A nanobody against ribosomal protein bS20

The surface this nanobody covers is a largely helical face of small ribosomal subunit protein bS20 from an Omnitrophica bacterium. It is rich in lysine and arginine, with aliphatic side chains lying between the charges. All structures and binding outcomes here come from computation, and none has been measured.

Target: MPIKKSALKRMRSDKVRHQSNLSIKNDIKTRVKNLKGLILEKKADQARSALRDVISRLNKAAQKRVMHKNKASRTISRLTKAVSKSGTA

Starting nanobody: QVQLVESGGGLVQAGGSLRLSCAASGSVDMILEMGWYRQAPGKQRELVAAINVLGYRDYADSVKGRFTISRDNAKNTVYLQMNSLKPGDTAVYYCNLDDIGSDGFEDYWGQGTQVTVSS

Numbering runs sequentially along each chain, without an antibody scheme. At the outset, the binder's CDR1 lies near the target's Lys29 and Val32 and reaches Arg78, CDR2 runs from Leu35 and Ile39 across to Arg78 and Lys85, and CDR3 covers Lys25, Ile28, Val66, Met67 and Lys71. Each step makes substitutions in the incumbent, the best binder so far.

Step 1. In the M30L/V53D variant, the predicted bond with the target is far weaker than in the starting design. The binder's Met30 (CDR1) and Val53 (CDR2) both rest against the target's Val32, with Met30 also lying along Lys29 and Lys33. The variant has no reliable modelled pose. A carboxylate beside Val32 is plausibly costly, though the branched leucine may contribute.

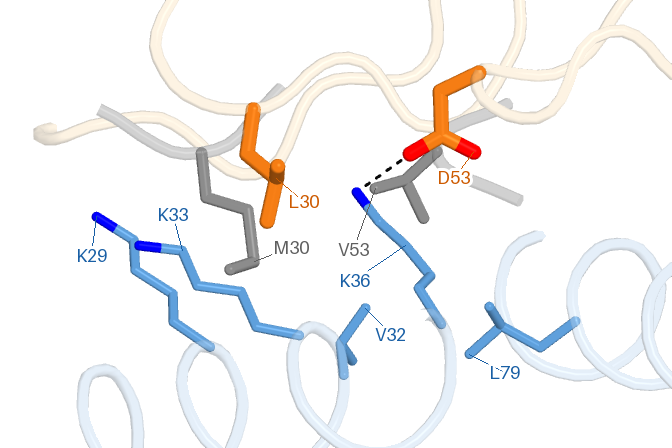
M30L/V53D near target Lys29, Val32 and Lys33, with old side chains gray, new ones orange and target residues blue. Dashes in these pictures mark polar contacts in a single prediction; a bond that most other predictions lack is treated as absent in the text.

Step 2. What S102R/D107E does, in the model, is boost binding. In CDR3, Ser102 hydrogen-bonds through its backbone to the target's Lys25, whereas Arg102 only grazes Leu22 and Lys25. Asp107 has no consistent partner, but the longer Glu107 forms a salt bridge with the target's Arg74. That added reach is the likelier explanation, although neither substitution is tested alone. Both are carried forward.

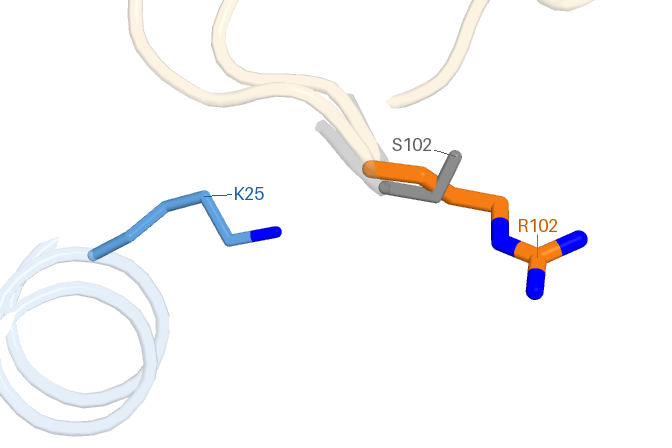
S102R beside target Lys25.

Step 3. The binder bearing D29E/D103Y is predicted to stick to the target better than the incumbent. Glu29 in CDR1 keeps the aspartate's salt bridge to the target's Lys29 but loses its packing there. In CDR3, Tyr103 brushes the target's Leu22, where Asp103 had no regular contact, and Glu106 loses a backbone hydrogen bond to the target's Lys71. These contacts do not explain the gain. The variant becomes the incumbent.

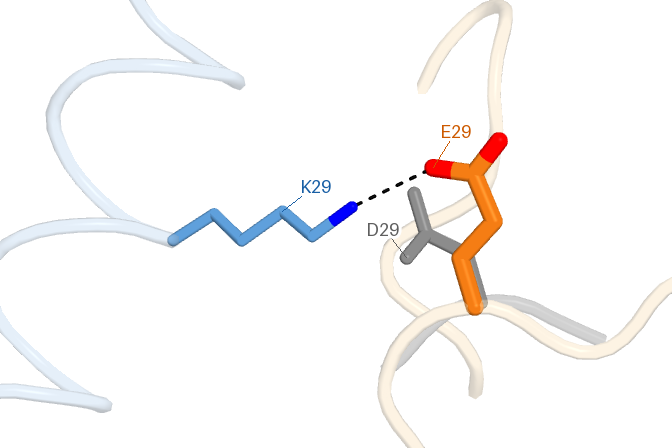
D29E beside target Lys29.

Step 4. With Y56L/G101K/E106R, binding is expected to fall sharply relative to the incumbent. The binder's Tyr56 spreads over the target's Arg78, Lys81, Ala82 and Lys85, Gly101 offers its backbone to Lys25, and Glu106 skims Lys71. The variant cannot be placed with confidence. Losing a broad ring and adding positive charge near target lysines could both hurt.

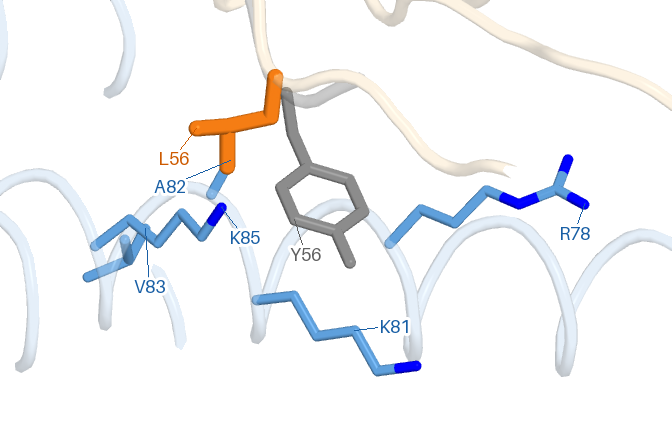
Y56L, overlaid on the earlier pose, with target Arg78, Lys81, Ala82 and Lys85.

Step 5. Applied to the incumbent, D58I/D99I strongly disfavors predicted binding. The binder's Asp58, in CDR2, loses its salt bridge to the target's Arg78, and Ile58 finds no lasting partner. Position 99 in CDR3 has none before or after. The pose shifts, and the binder's Asp98 parts from the target's Lys71. Removing these acids may weaken the attraction that holds the binder on this basic face.

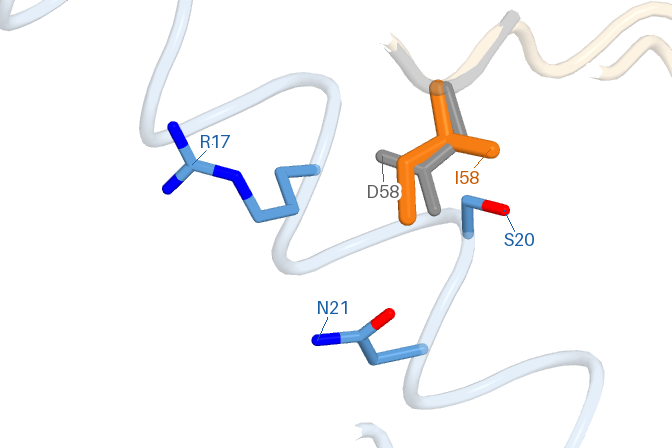
D58I, with the old binder overlaid on the new pose, near target Arg17, Ser20 and Asn21.

Step 6. In the E33W/F105L variant, the modelled association is much weaker than in the incumbent. The binder's Glu33, in CDR1, lies against the target's Arg78 and pairs with its charge. Phe105, in CDR3, nestles among the target's Lys25, Ile28, Val66 and Met67. No dependable pose emerges. Tryptophan cannot replace the ion pair and leucine offers less surface than the ring, so either could be responsible.

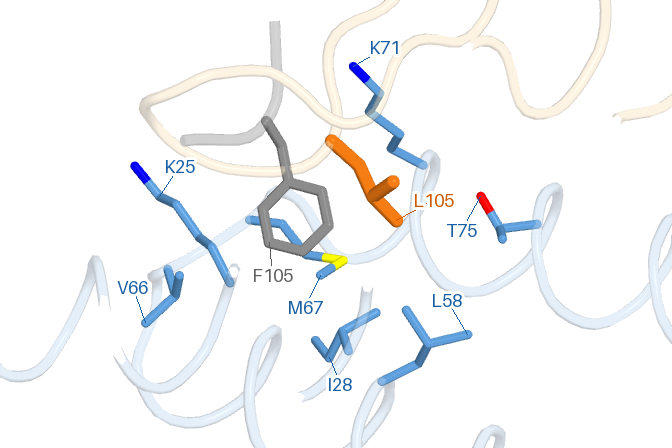
F105L among target Lys25, Ile28, Val66 and Met67.

Step 7. What V28I/G55D/D58I does is leave predicted binding about as it was. Binder positions 28 and 55 make no persistent target contact either way. This time Ile58 leans on the target's Arg78, trading the salt bridge for packing. The binder's Glu29 gains a bridge to the target's Lys25, and Glu106 regains its backbone bond to Lys71. An acid at 58 therefore seems dispensable in this setting. The incumbent stays.

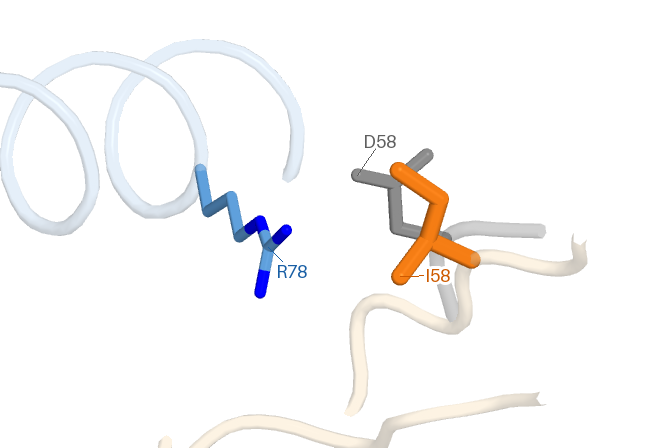
D58I beside target Arg78.

Step 8. The binder bearing R102K/F105L is predicted to hold the target far less well than the incumbent. In the incumbent, Arg102 makes a backbone hydrogen bond to the target's Lys25, next to the patch Phe105 fills. The variant's placement is uncertain. Lysine preserves the charge and could make the same backbone bond, so suspicion falls mainly on losing the ring.

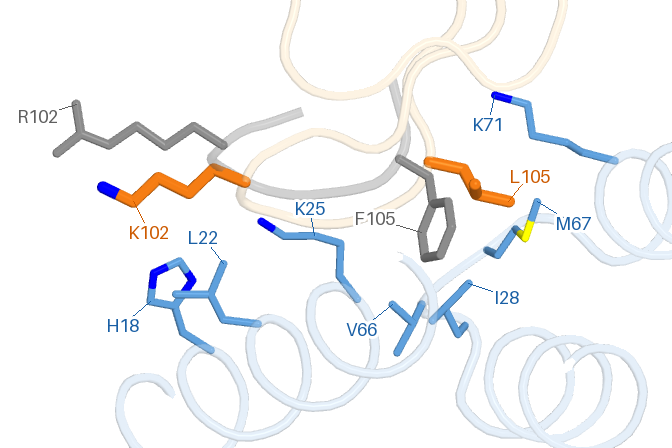
R102K/F105L, overlaid on the earlier pose, near target Leu22, Lys25, Ile28 and Met67.

Step 9. With G104Y/F105M, binding is expected to decrease relative to the incumbent. The binder's Gly104 only skirts the target's Lys25, while Tyr104 settles against Val66. Met105 touches the target's Met67 and makes a main-chain hydrogen bond with Val66, but gives up the phenylalanine's packing with Lys25, Ile28 and Val66. The binder's Tyr103 also reaches the target's His18. These new contacts apparently fail to repay what is lost.

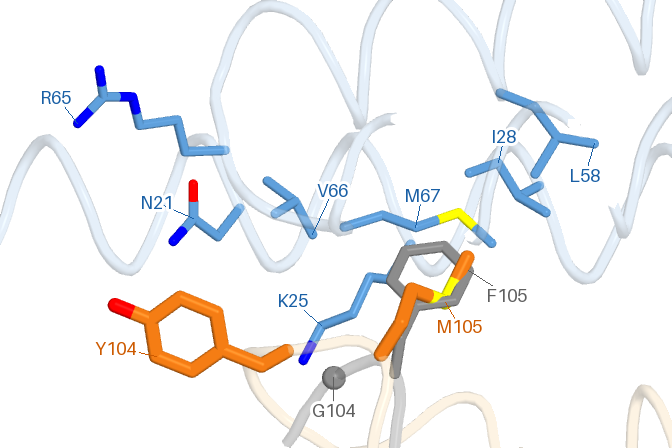
G104Y/F105M near target Lys25, Ile28, Val66 and Met67.

Step 10. Applied to the incumbent, Y103F/F105W/E107Y heavily disfavors binding in the model. Within CDR3, it removes the hydroxyl from a ring that brushes the target's Leu22, enlarges the ring beside Ile28 and Met67, and removes the acid paired with Arg74. The model settles on no trustworthy pose. Tryptophan may be too bulky, but the lost charge is another candidate.

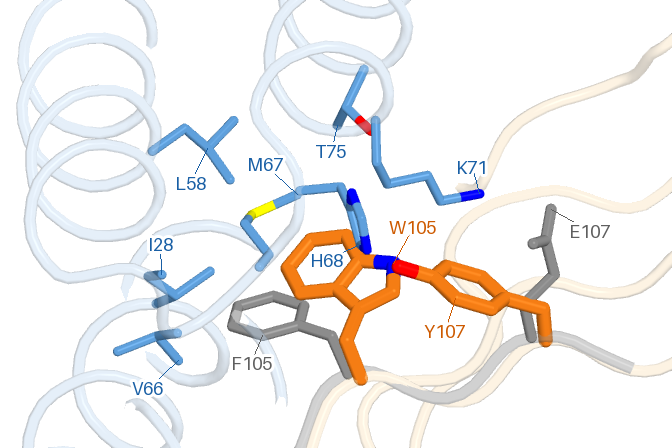
F105W/E107Y near target Ile28, Val66, Met67 and Lys71.

Step 11. In the I100F/G101N/R102D variant, the computed bond with the target is far weaker than in the incumbent. The binder's Ile100 lies along the target's Lys25 and Lys29, whereas Phe100 meets Lys25 and Ile28. Asn101 keeps the backbone bond to Lys25, Asp102 swaps its own for a salt bridge, and Tyr103 reaches the target's His18. However, the binder's Glu29, Met30 and Phe105 lose contacts with the target's Lys29, Lys33 and Lys25, respectively. A new ion pair seems poor compensation for disturbing the neighbors.

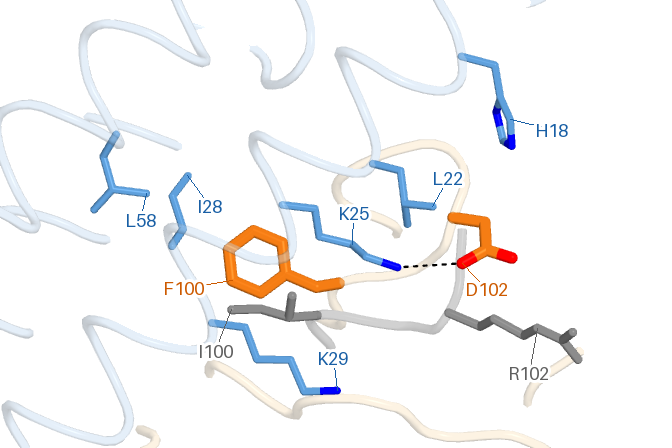
I100F/R102D near target Lys25, Ile28 and Lys29.

Step 12. What E29R/F105S does, by prediction, is greatly reduce binding. The binder's Glu29 pairs with the target's Lys29, which arginine would repel, and a small polar serine cannot cover Ile28, Val66 and Met67 as Phe105 does. With no credible pose for the variant, both explanations remain inferences.

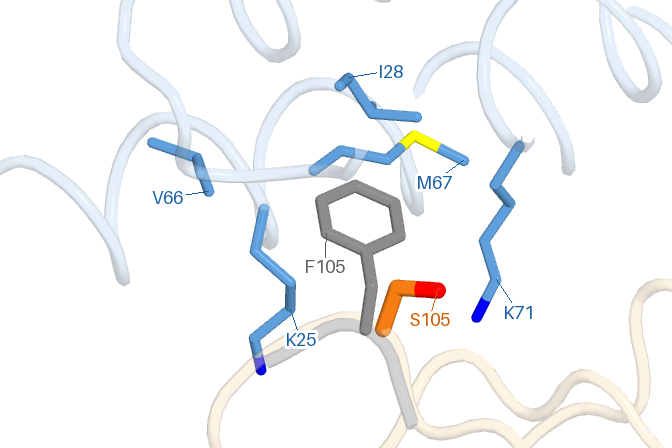
F105S, overlaid on the earlier pose, among target Lys25, Ile28, Val66 and Met67.

Step 13. The binder bearing E29D/G55D/D98N is predicted to stick much worse than the incumbent. Its Asp29 still bridges to the target's Lys29, and Asp55 has no regular partner. In CDR3, Asp98 pairs with the target's Lys71 and Arg74, but the neutral Asn98 merely grazes Lys71. The binder's framework Arg71 also approaches the like-charged target Lys36. The lost charge at 98 is the clearest suspect, though it is not isolated.

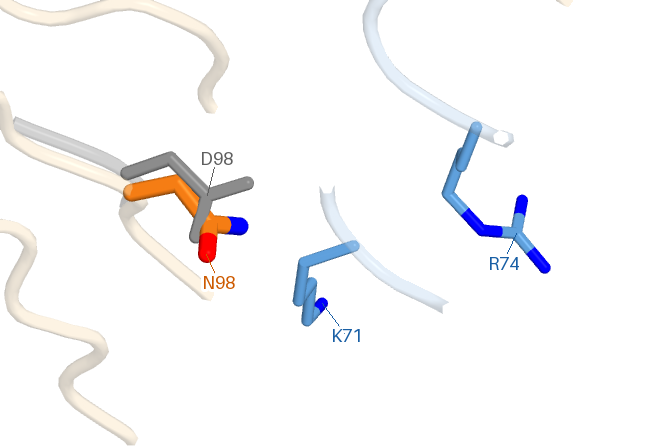
D98N beside target Lys71 and Arg74.

Step 14. With E29Y/Y56E/D58Y, binding is expected to drop steeply relative to the incumbent. Tyrosines replace the binder acids paired with the target's Lys29 and Arg78, while glutamate replaces the ring spanning Arg78, Lys81, Ala82 and Lys85. No convincing pose results. An acid at 56 might seem suited to those charges, but it probably cannot cover their aliphatic stems as tyrosine does.

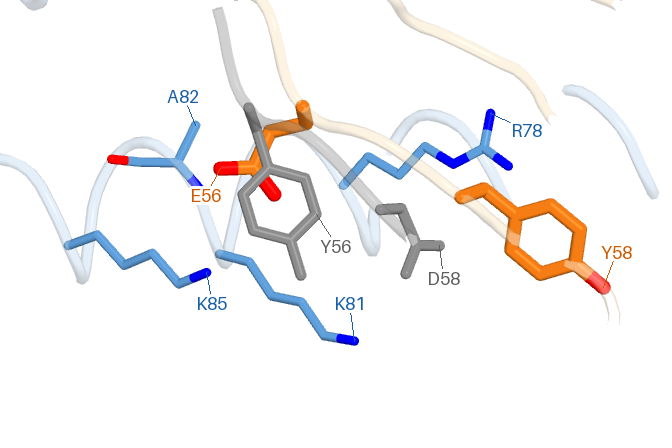
Y56E/D58Y near target Arg78, Lys81, Ala82 and Lys85.

Step 15. Applied to the incumbent, G101P/F105L strongly disfavors modelled binding. The binder's Gly101 hydrogen-bonds through its backbone to the target's Lys25, and proline would restrict that stretch of CDR3. Leucine again replaces the ring beside the target's Ile28 and Met67. The pose is unresolved, as with the earlier F105L variants, so proline's own effect is unknown.

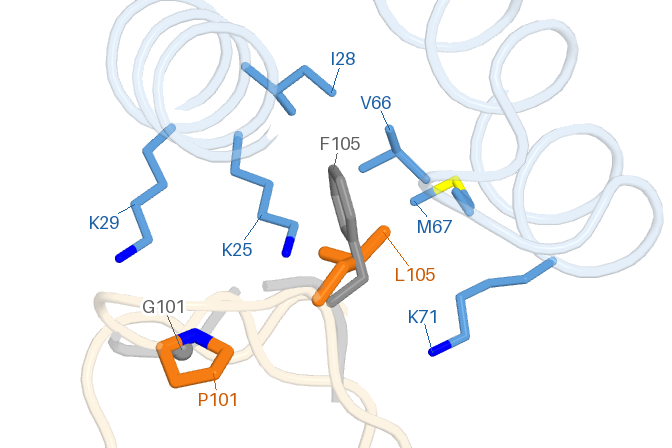
G101P/F105L near target Lys25, Ile28, Val66 and Met67.

Step 16. In the L32F/R102L variant, the predicted association is far weaker than in the incumbent. The binder's Leu32, in CDR1, only skims the target's Thr75, while Phe32 presses against Val32. Leu102 lacks the arginine's backbone bond and just brushes the target's Leu22 and Lys25, and the binder's Phe105 loses Lys25. The hold around that lysine seems to loosen, though either substitution could be the cause.

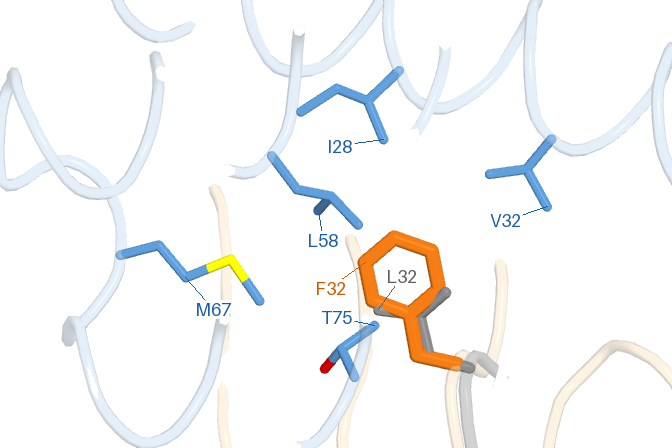
L32F near target Ile28, Val32 and Thr75.

Step 17. What G55D/D58I/D99I does, in the model, is boost binding. The binder's Ile58 exchanges the salt bridge for packing against the target's Arg78, while Asp55 and Ile99, like their predecessors, have no consistent target contact. Glu29 adds a bridge to the target's Lys25, although framework Arg71 nears the target's Lys36. Only G55D separates this from step 5, so it makes the difference in that background, perhaps by restoring negative charge or shaping CDR2. The comparison with step 7 suggests that D99I helps too, or that V28I hinders. All three substitutions are carried forward.

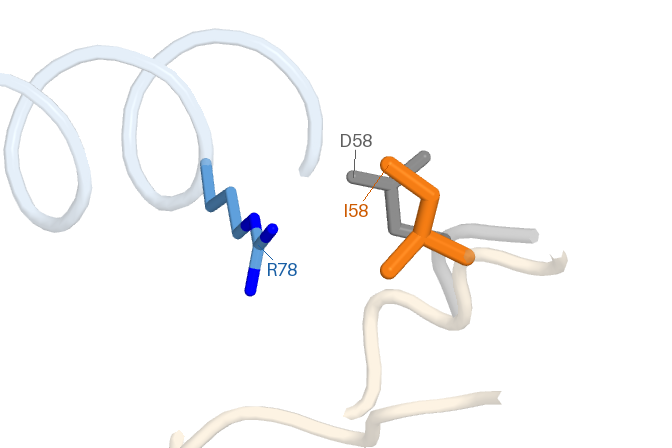
D58I against target Arg78.

Step 18. The binder bearing D98E/Y103K is predicted to stick far worse than the new incumbent. Its Asp98 lies against the target's Lys71 and bridges both Lys71 and Arg74, while Tyr103 lightly touches Leu22. The variant yields no reliable pose. Glutamate keeps the charge but may overreach, and lysine brings positive charge toward an already basic surface.

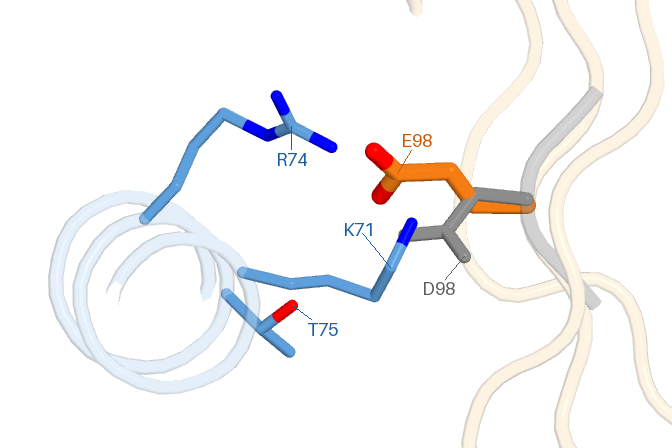
D98E, overlaid on the earlier pose, near target Lys71, Arg74 and Thr75.

The best design overall is that of step 17, carrying D29E/G55D/D58I/D99I/S102R/D103Y/D107E. It is predicted to bind far better than the start, with a confidently modelled interface.

Final nanobody: QVQLVESGGGLVQAGGSLRLSCAASGSVEMILEMGWYRQAPGKQRELVAAINVLDYRIYADSVKGRFTISRDNAKNTVYLQMNSLKPGDTAVYYCNLDIIGRYGFEEYWGQGTQVTVSS

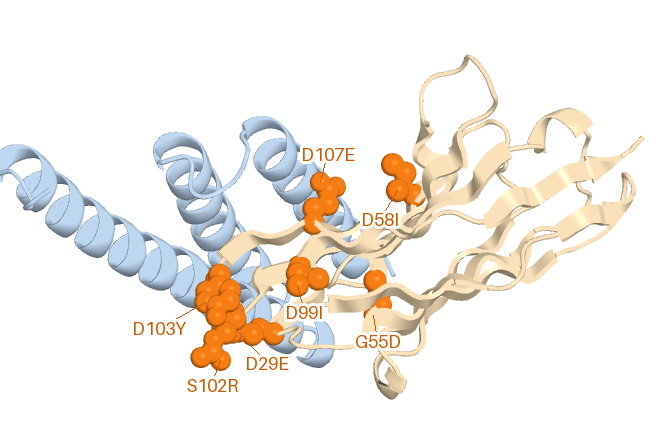
The final complex, with the target pale blue, the binder pale orange and side chains that differ from the start as orange spheres.

The predictions favor a binder that sets acids against this target's charges and nonpolar side chains between them. The binder's Glu29 pairs with the target's Lys25 and Lys29, Glu33 with Arg74 and Arg78, and Asp98 with Lys71 and Arg74. Asp55 appears useful without a direct partner, while the Glu107 bridge is not evident in the final model.

For packing, they favor the binder's Phe105 against the target's Lys25, Ile28, Val66 and Met67. Every variant replacing it is predicted to bind worse, though each carries other substitutions. They also retain the binder's Met30 and Val53 over the target's Val32, Tyr56 over Lys81 and Ala82, and Ile100 along Lys25 and Lys29, and accept Ile58 against Arg78 when Asp55 is present. The binder's Leu54, amid the target's Leu35, Ile39 and Leu79, and Asn52, bonded to the Arg78 backbone, persist but are never varied.

The models argue for preserving the backbone bonds from binder positions 101 and 102 to the target's Lys25. They caution against resizing the ring at 105, putting an acid on a packing position, and stripping acids without compensation. New positive charge also tends to accompany weaker predicted binding, with Arg102 the exception.